Recognition of a Leptospirillum PIN domain by a designed minibinder

The target was a PIN domain-containing protein from Leptospirillum. Its binding site comprised a strand, the loop leading into it and the neighbouring surface, including part of a helix. The binder was a 66-residue miniprotein. All structures and binding outcomes described here were computed rather than measured.

Target sequence: MATALYLDSSAIVKFYVHEPHYQNVRQWAESADILATSEIAYTEVVSAFSQKVRSEEIGWDYVSQVLPKLNQLWFGRLAVVRIDPLEAAQYVLSPTFPLRAMDSVHLHAAIAFRSQMPEYSVMFCSFDRRLIQAANTYGFRVLDEDAAKRGEPLKV

Starting binder: MIVNAILTDDEFLDLLARLKEEFGESEVDDVEVVPSSDDDGRIRYRFYVSASMAVAILEFAKRIRQ

Predicted starting complex, target first:
Amino acid sequence: MATALYLDSSAIVKFYVHEPHYQNVRQWAESADILATSEIAYTEVVSAFSQKVRSEEIGWDYVSQVLPKLNQLWFGRLAVVRIDPLEAAQYVLSPTFPLRAMDSVHLHAAIAFRSQMPEYSVMFCSFDRRLIQAANTYGFRVLDEDAAKRGEPLKV
Amino acid sequence: MIVNAILTDDEFLDLLARLKEEFGESEVDDVEVVPSSDDDGRIRYRFYVSASMAVAILEFAKRIRQ
């Protein structure tokens, strides 16, 4: 069965910042037949780079090196899910797990992507606890910190 | 679905011909040109397409990168 990997911004950041488990994310992405994310993810990844500059984890010279690589990913490698903000808002209203606005956009995007990809096994890659819990509740196989620690491959 | 691709004029025309052949008369909702300062004679296109066409476009883009 063909595989698709939905990545949120926490996962995409690991392509470019050597945080824990970055190698697992790269390997999972390499193994997938298709990669997908939300249209909001680009801004979130750039925002994450900016925050890391402010915290002195990386410098602006490094951001200048990785932005062209992020563009190469964005243009030609990702299916970008168009979101409907009215539909995304429904997931914020859940009493079970308090999602932030951007988390609900990612959840909406992943659900919409899966519904359009019935011939694919769609997996969710994230390192955000709230989003991981929500994705599990909606029946996604989630590739997260625990999966990385287990050495879990994309294709099982 | 939105797929972004960086293509020459010839690659764009080849892609459109392939999509028409595989999917019949165009089902592309819209194609936009995205402004760019760094594409070396290539143009950034944004395709608004079905999921099946998105897969085809991404496979095309992968092939021209090789």
């Amino acid at each position: 069965m063909a595989t698709a990997l939905y990545l949120d911004s926490s996962a995409i950041v690991k392509f470019y910042v050597h945080e824990p488990h970055y190698q697992n994310v790269r390997q999972w992405a390499e193994s997938a037949d298709i990669l997908a994310t939300s249209e909001i993810a680009y801004t979130e990844v750039v925002s994450a780079f900016s925050q890391k500059v402010r915290s002195e984890e990386i410098g602006w010279d490094y951001v200048s090196q990785v932005l062209p690589k992020l563009n190469q990913l964005w243009f030609g490698r990702l299916a970008v899910v168009r979101i409907d903000p009215l539909e995304a808002a429904q997931y914020v209203l859940s009493p079970t797990f308090p999602l932030r606005a951007m988390d609900s956009v990612h959840l909406h995007a992943a659900i919409a992507f899966r519904s359009q990809m019935p011939e694919y096994s769609v997996m969710f890659c994230s390192f955000d606890r709230r989003l991981i819990q929500a994705a599990n509740t909606y029946g996604f196989r989630v590739l997260d910190e625990d999966a990385a620690k287990r050495g879990e491959p994309l294709k099982v | 679905m939105i797929v972004n691709a960086i293509l020459t004029d010839d690659e764009f025309l080849d892609l459109l011909a392939r999509l028409k052949e595989e999917f019949g008369e165009s089902e592309v909702d819209d194609v936009e040109v995205v402004p760019s300062s760094d594409d070396d004679g290539r143009i950034r296109y944004r395709f608004y397409v079905s999921a099946s066409m998105a897969v085809a476009i991404l496979e095309f883009a992968k092939r021209i990168r090789q």

The binder's first strand lay along the target's loop and strand, from Phe75 to Arg82, while its second helix reached from target Gln116 to Gly76 and Arg77. Each trial made one replacement in the best design so far, called the reference, and only a replacement that improved on it was carried forward.

The first trial, Ile2Leu, altered a first-strand residue that made a backbone hydrogen bond with target Val80 and rested against Arg82. In its presence, predicted binding appeared diminished. The binder could no longer be placed reliably on the target. Since the two side chains are isomers, shape probably mattered: isoleucine branches at the β-carbon, which suits an extended strand.

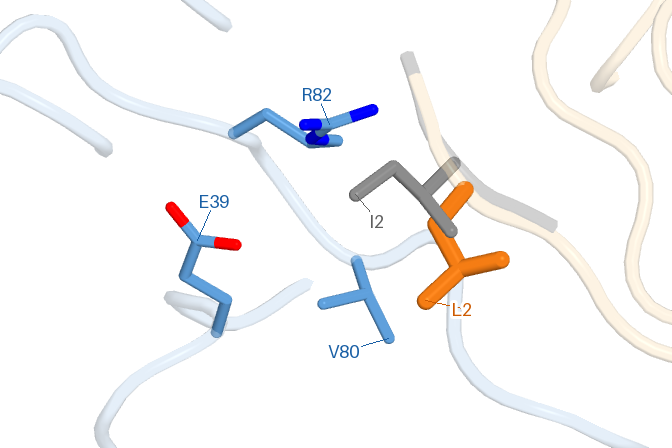
Binder Ile2Leu beside target Glu39, Val80 and Arg82, with the old side chain gray, the new one orange and target residues blue. These views use one predicted model apiece and draw its polar contacts as dashes; the description keeps to bonds found in a majority of the models.

Ala51Gln lengthened a second-helix residue that touched target Gln116. The variant's modelled interaction lost strength against the reference. No dependable arrangement of the complex emerged, and glutamine may have needed more room than the site offered.

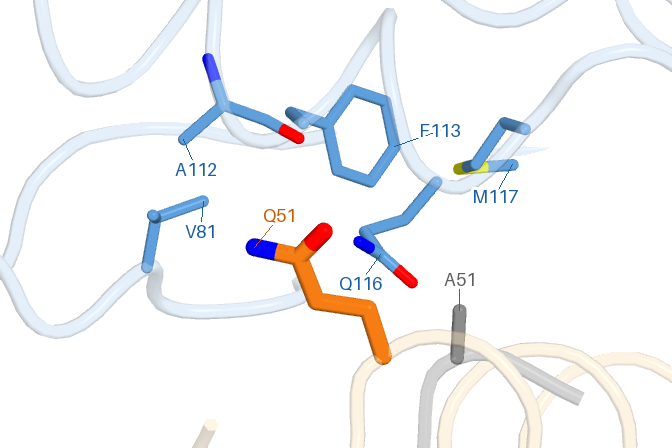
Binder Ala51Gln near target Phe113, Gln116 and Met117.

Leu58Ser changed a helix residue that lay against target Ile34 and the stretch from Gly76 to Ala79. Carrying it, the binder formed a weaker predicted interaction than the reference. Its position became uncertain, plausibly because a small polar side chain could not cover the surface that leucine had occupied.

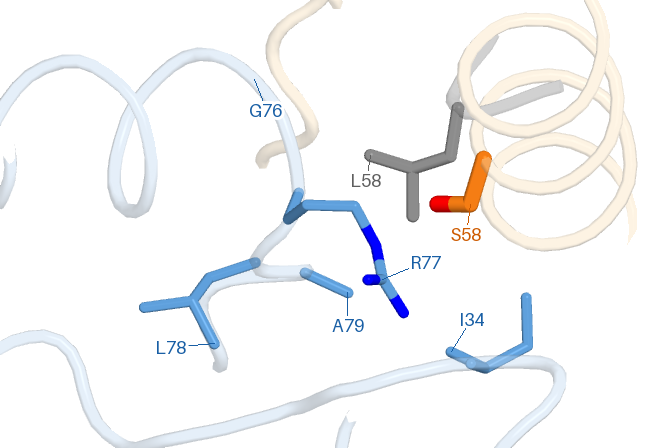
Binder Leu58Ser with target Ile34 and Gly76 through Ala79.

Leu58Trp presented an indole ring to the same target patch. The result was that computed binding deteriorated. Again the binder had no well-defined placement. Taken with serine, this suggested that the site required a particular size and shape as well as nonpolar character.

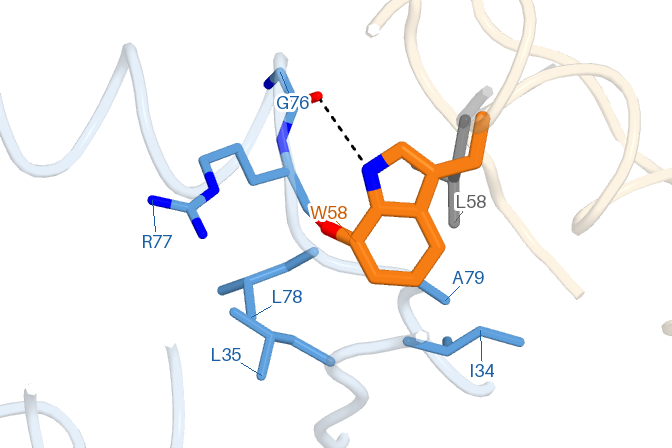
Binder Leu58Trp with target Ile34, Leu35 and Gly76 through Ala79.

Ile2Trp put a large aromatic group at the strand position adjoining target Val80 and Arg82. The replacement was predicted to destabilize the complex. The model was too uncertain to assign new contacts, but added bulk and lost β-branching could both have disturbed the strand pairing.

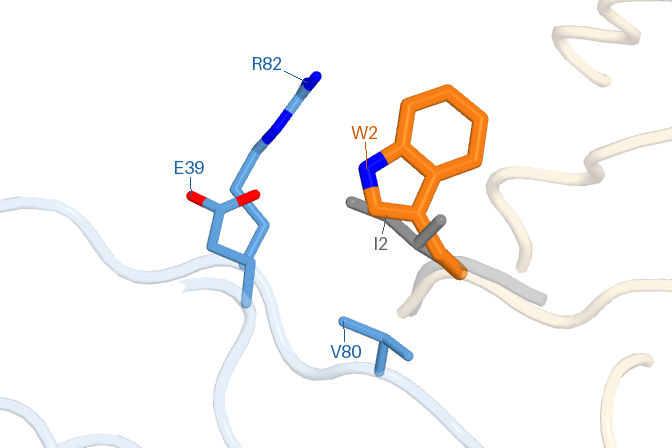
Binder Ile2Trp beside target Glu39, Val80 and Arg82.

Arg63Glu reversed the charge of a second-helix residue that had no persistent contact with the target. Applied to this binder, it was predicted to benefit binding, and it entered the reference. Glutamate made no persistent contact either, so the interface did not explain the gain. An effect on the binder's own helix or on longer-range electrostatics was possible.

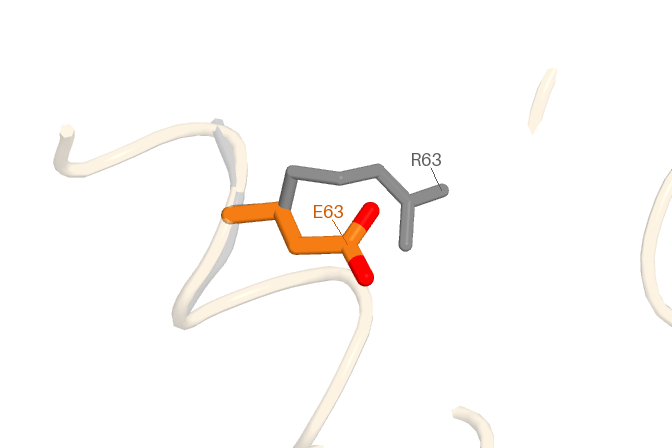
Binder Arg63Glu, with no target residue close enough to be drawn.

Ile2Phe replaced the isoleucine that, in this reference, touched target Val80 and Arg82 and paired with the Val80 backbone. With phenylalanine present, modelled binding appeared diminished. These interactions survived and the ring reached target Glu39, while target Ala79 lost contact with binder Met1 and met binder Val3 instead. Binder Asn4 also lost a contact with target Trp74. The strand seemed to have shifted, consistent with a preference for isoleucine's compact, β-branched shape.

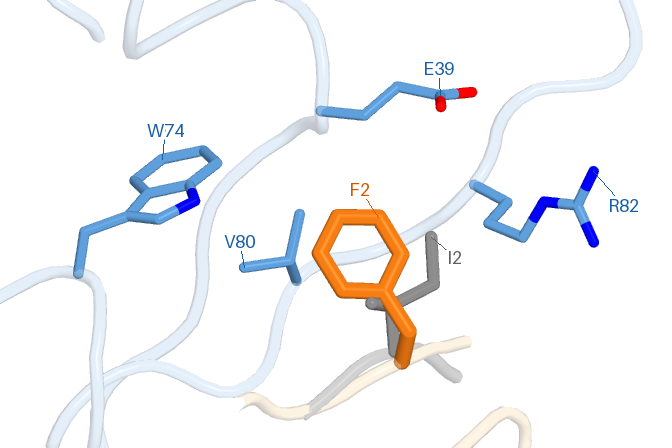
Binder Ile2Phe among target Glu39, Trp74, Val80 and Arg82.

Ala61Lys introduced a long, positively charged side chain where the helix met target Gly76. The predicted interaction lost strength against the reference. Lysine hydrogen-bonded to the backbone of target Phe75 and Gly76, and binder Val3 and Val55 gained contacts. However, binder Asn4 lost its backbone bond to Gly76 and its contact with Trp74, and binder Ile6 left Phe75. The new bonds apparently came at the expense of the first strand's hold on the loop.

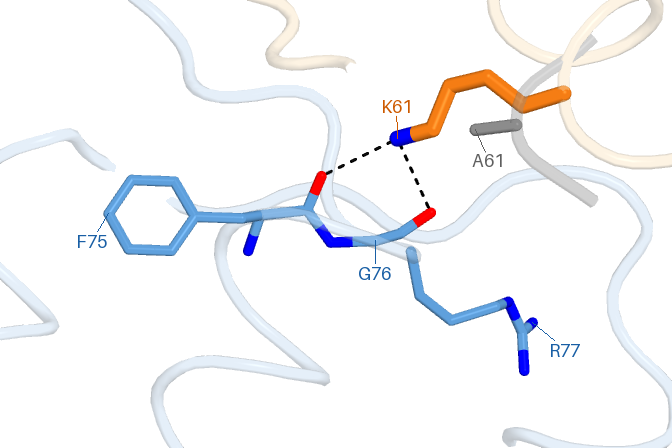
Binder Ala61Lys beside target Phe75, Gly76 and Arg77.

Leu58Glu placed a carboxylate at the helix position covering target Ile34 and Gly76 through Ala79. With this replacement, the binder's computed interaction was far weaker than that of the reference. No reliable binding geometry remained. Although target Arg77 was nearby, any attraction probably failed to repay the cost of stripping water from a charge against a largely nonpolar patch.

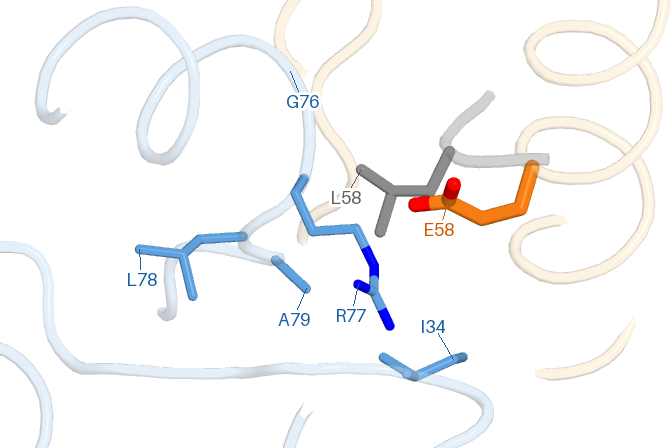
Binder Leu58Glu with target Ile34 and Gly76 through Ala79.

Val55Phe enlarged a helix residue that rested on target Ile34. Here predicted binding deteriorated sharply. The partners had no settled orientation, and a likely cause was that the rigid ring could not fit the space occupied by valine.

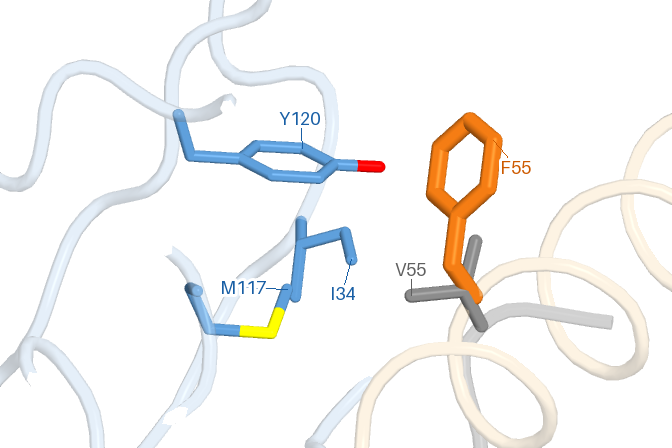
Binder Val55Phe near target Ile34, Met117 and Tyr120.

Val55Met offered target Ile34 a flexible, unbranched side chain in place of the same valine. The outcome was a large destabilization of the modelled complex. The binder's placement was again unresolved. Flexibility thus seemed no remedy for extra length, pointing to a close fit around a short side chain.

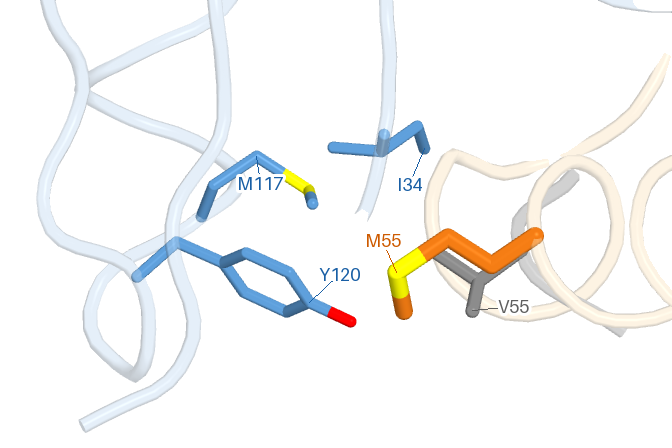
Binder Val55Met near target Ile34, Met117 and Tyr120.

Ala61Leu added nonpolar bulk at the helix contact with target Gly76. It was predicted to be beneficial for binding and was carried forward alongside Arg63Glu. Leucine still touched Gly76, while binder Met1 exchanged target Ala79 for Met117. Glycine leaves its backbone accessible, and leucine probably covered it more fully than alanine, without the competing hydrogen bonds that lysine had introduced.

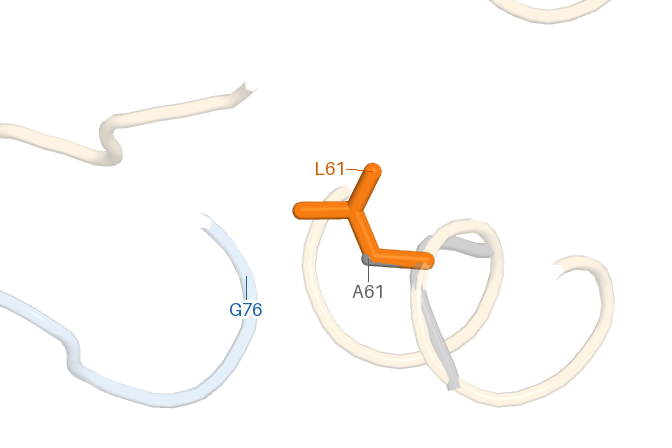
Binder Ala61Leu beside target Gly76.

Ile6Phe changed a first-strand residue that lay against target Phe75. In its presence, computed binding appeared reduced. The new ring also touched Phe75, so the contacts left the loss unexplained, and pairing aromatic side chains evidently brought no automatic advantage.

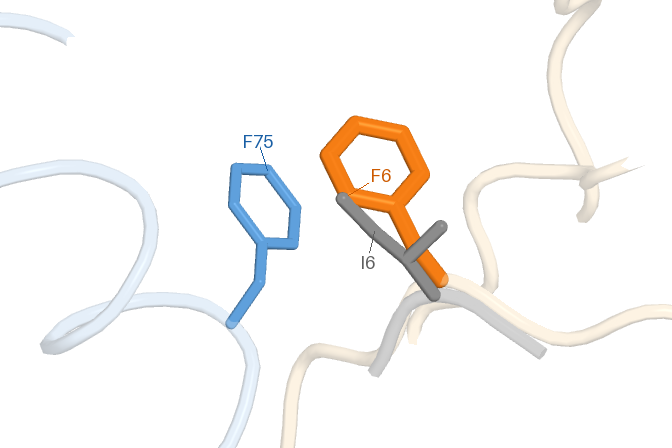
Binder Ile6Phe beside target Phe75.

Ala51Val added two methyl groups to the helix residue facing target Gln116. This variant's predicted interaction lost strength relative to the reference. Valine touched both Gln116 and Met117, but binder Met1 gave up those same residues and moved toward target Ala79, Val80 and Val81. Valine may have crowded out its neighbour, which agreed with the limited room inferred from glutamine.

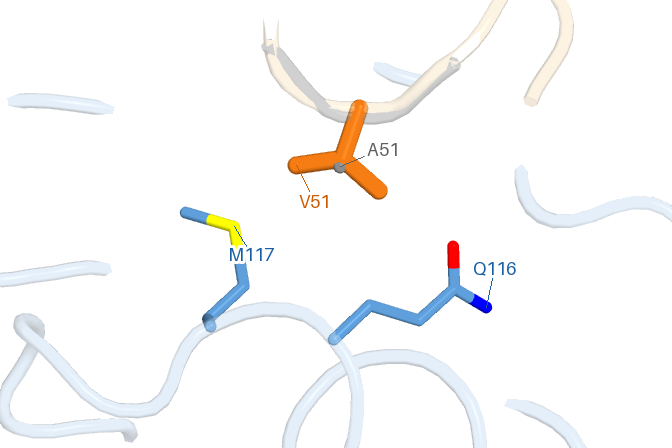
Binder Ala51Val near target Gln116 and Met117.

Val3Asn introduced an amide at a strand position that only grazed target Leu78. Carrying it, the binder formed a far weaker modelled interaction than the reference. No trustworthy bound arrangement was found. With so little direct contact to lose, valine had probably served to support the strand or the binder's fold, a role for which polar asparagine is less suited.

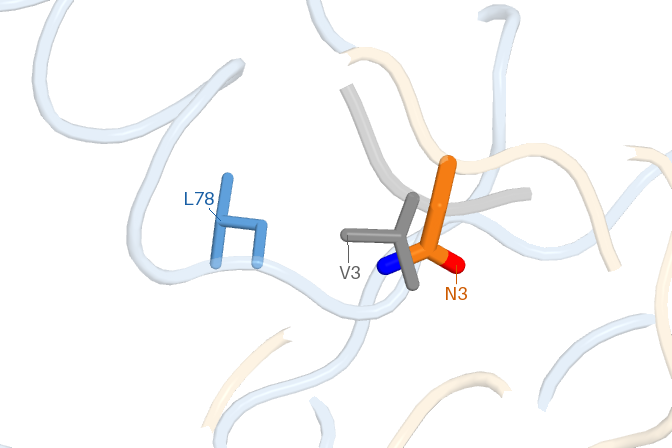
Binder Val3Asn beside target Leu78.

Asn4Tyr replaced a strand residue that touched target Trp74 and Phe75 and made a backbone hydrogen bond with Gly76. Predicted binding improved, and the replacement joined the reference. Tyrosine preserved all these interactions and also reached target Val80. Its broad ring likely complemented this aromatic and aliphatic surface better than the small amide had.

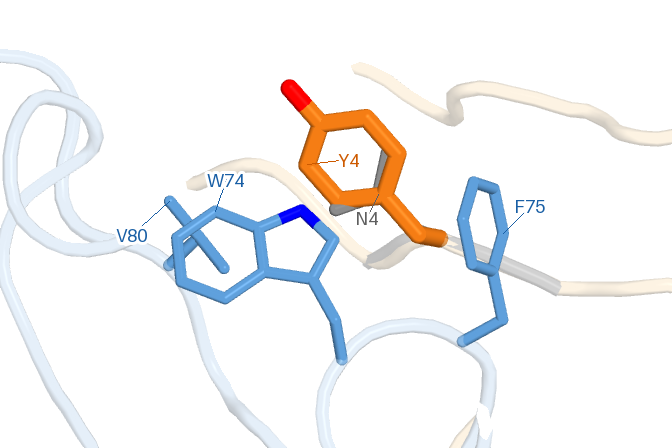
Binder Asn4Tyr among target Trp74, Phe75 and Val80.

Met1Tyr altered the binder's first residue, which nestled against target Phe113, Gln116 and Met117. The replacement strongly destabilized the computed complex. Tyrosine retained Phe113, touched Val81 and hydrogen-bonded to Gln116, but it lost Met117, and binder Ala51 parted from Gln116. A rigid ring seemed less able than pliant methionine to share this space with the helix, despite the added bond.

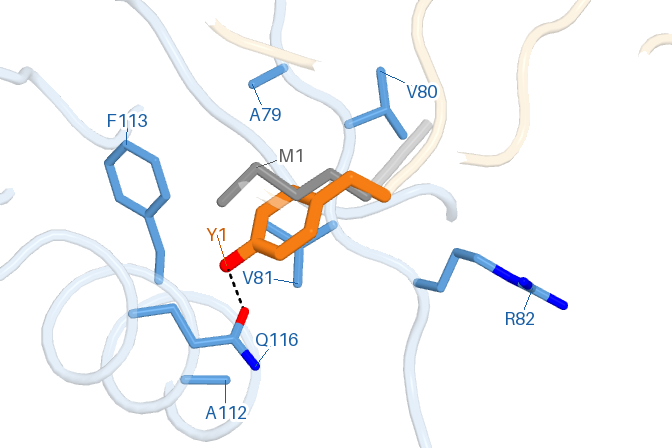
Binder Met1Tyr near target Val81, Phe113 and Gln116.

Leu61Asn exchanged the leucine over target Gly76 for a polar residue of similar shape. It was predicted to be detrimental to binding. Asparagine hydrogen-bonded to the Gly76 backbone and binder Leu58 regained contact with target Ile34, but binder Tyr4 lost both its own bond to Gly76 and its contact with Val80. As with lysine, a hydrogen-bond donor here appeared to compete with the first strand for the loop.

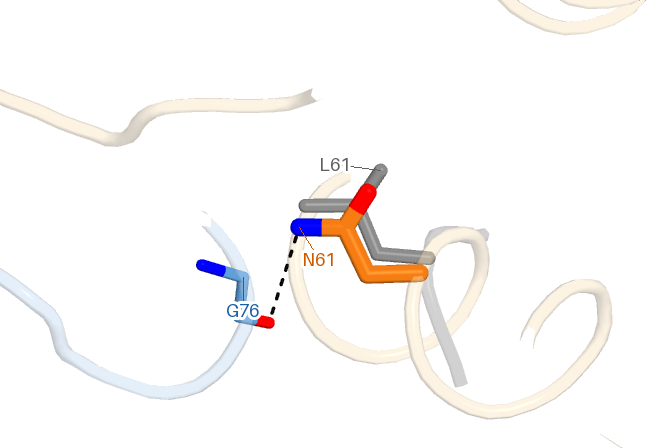
Binder Leu61Asn beside target Gly76.

Ala5Ile enlarged a strand residue that merely brushed target Phe75. In its presence, predicted binding appeared greatly diminished. Isoleucine made only glancing contact with Phe75 and Gly76, and binder Arg65 no longer lay close to the like charge of target Arg77. These changes did not account for so large a loss, though crowding within the binder was one possibility.

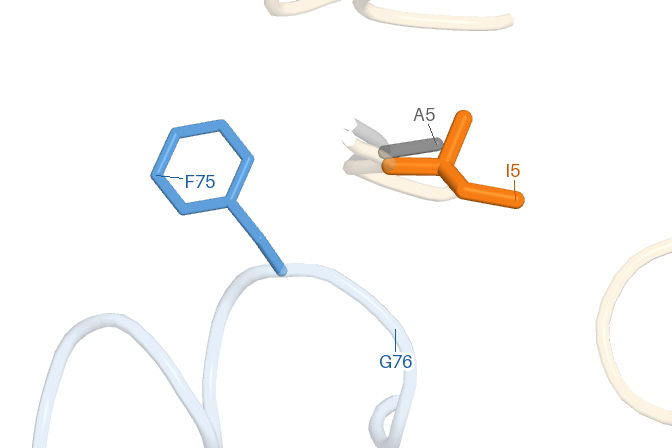
Binder Ala5Ile near target Phe75 and Gly76.

The best design overall was Asn4Tyr + Ala61Leu + Arg63Glu. It was predicted to bind far better than the starting binder, and its interface was modelled with confidence.

Final binder: MIVYAILTDDEFLDLLARLKEEFGESEVDDVEVVPSSDDDGRIRYRFYVSASMAVAILEFLKEIRQ

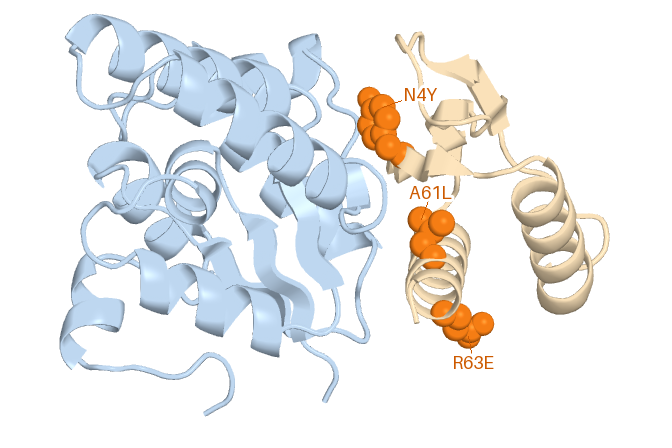
The whole final complex, with the target pale blue, the binder pale orange and the side chains that differ from the start as orange spheres.

Taken together, the predictions favored a binder whose first strand made backbone hydrogen bonds from positions 2 and 4 to target Val80 and Gly76. Along that strand they preferred flexible methionine at position 1 against target Phe113, Gln116 and Met117, β-branched isoleucine at positions 2 and 6, and tyrosine at position 4 across target Trp74, Phe75 and Val80. Binder Val3 and Ala5 were best retained despite their scant contact. Binder Arg44, Tyr48 and Arg65 also met the target, at Phe75, Arg82 and the Gly76–Arg77 pair respectively, but were never varied.

On the binder's second helix, the predictions favored nonpolar side chains of closely matched size: alanine at position 51 by target Gln116, valine at 55 on Ile34, leucine at 58 against Arg77 through Ala79, and leucine at 61 over Gly76. Glutamate was preferred to arginine at position 63, outside the interface. They disfavored extra bulk at binder positions 1, 2, 5, 6, 51, 55 and 58, and polar or charged groups at 3, 58 and 61, including those that gained a hydrogen bond while the strand lost its backbone pairing with the target.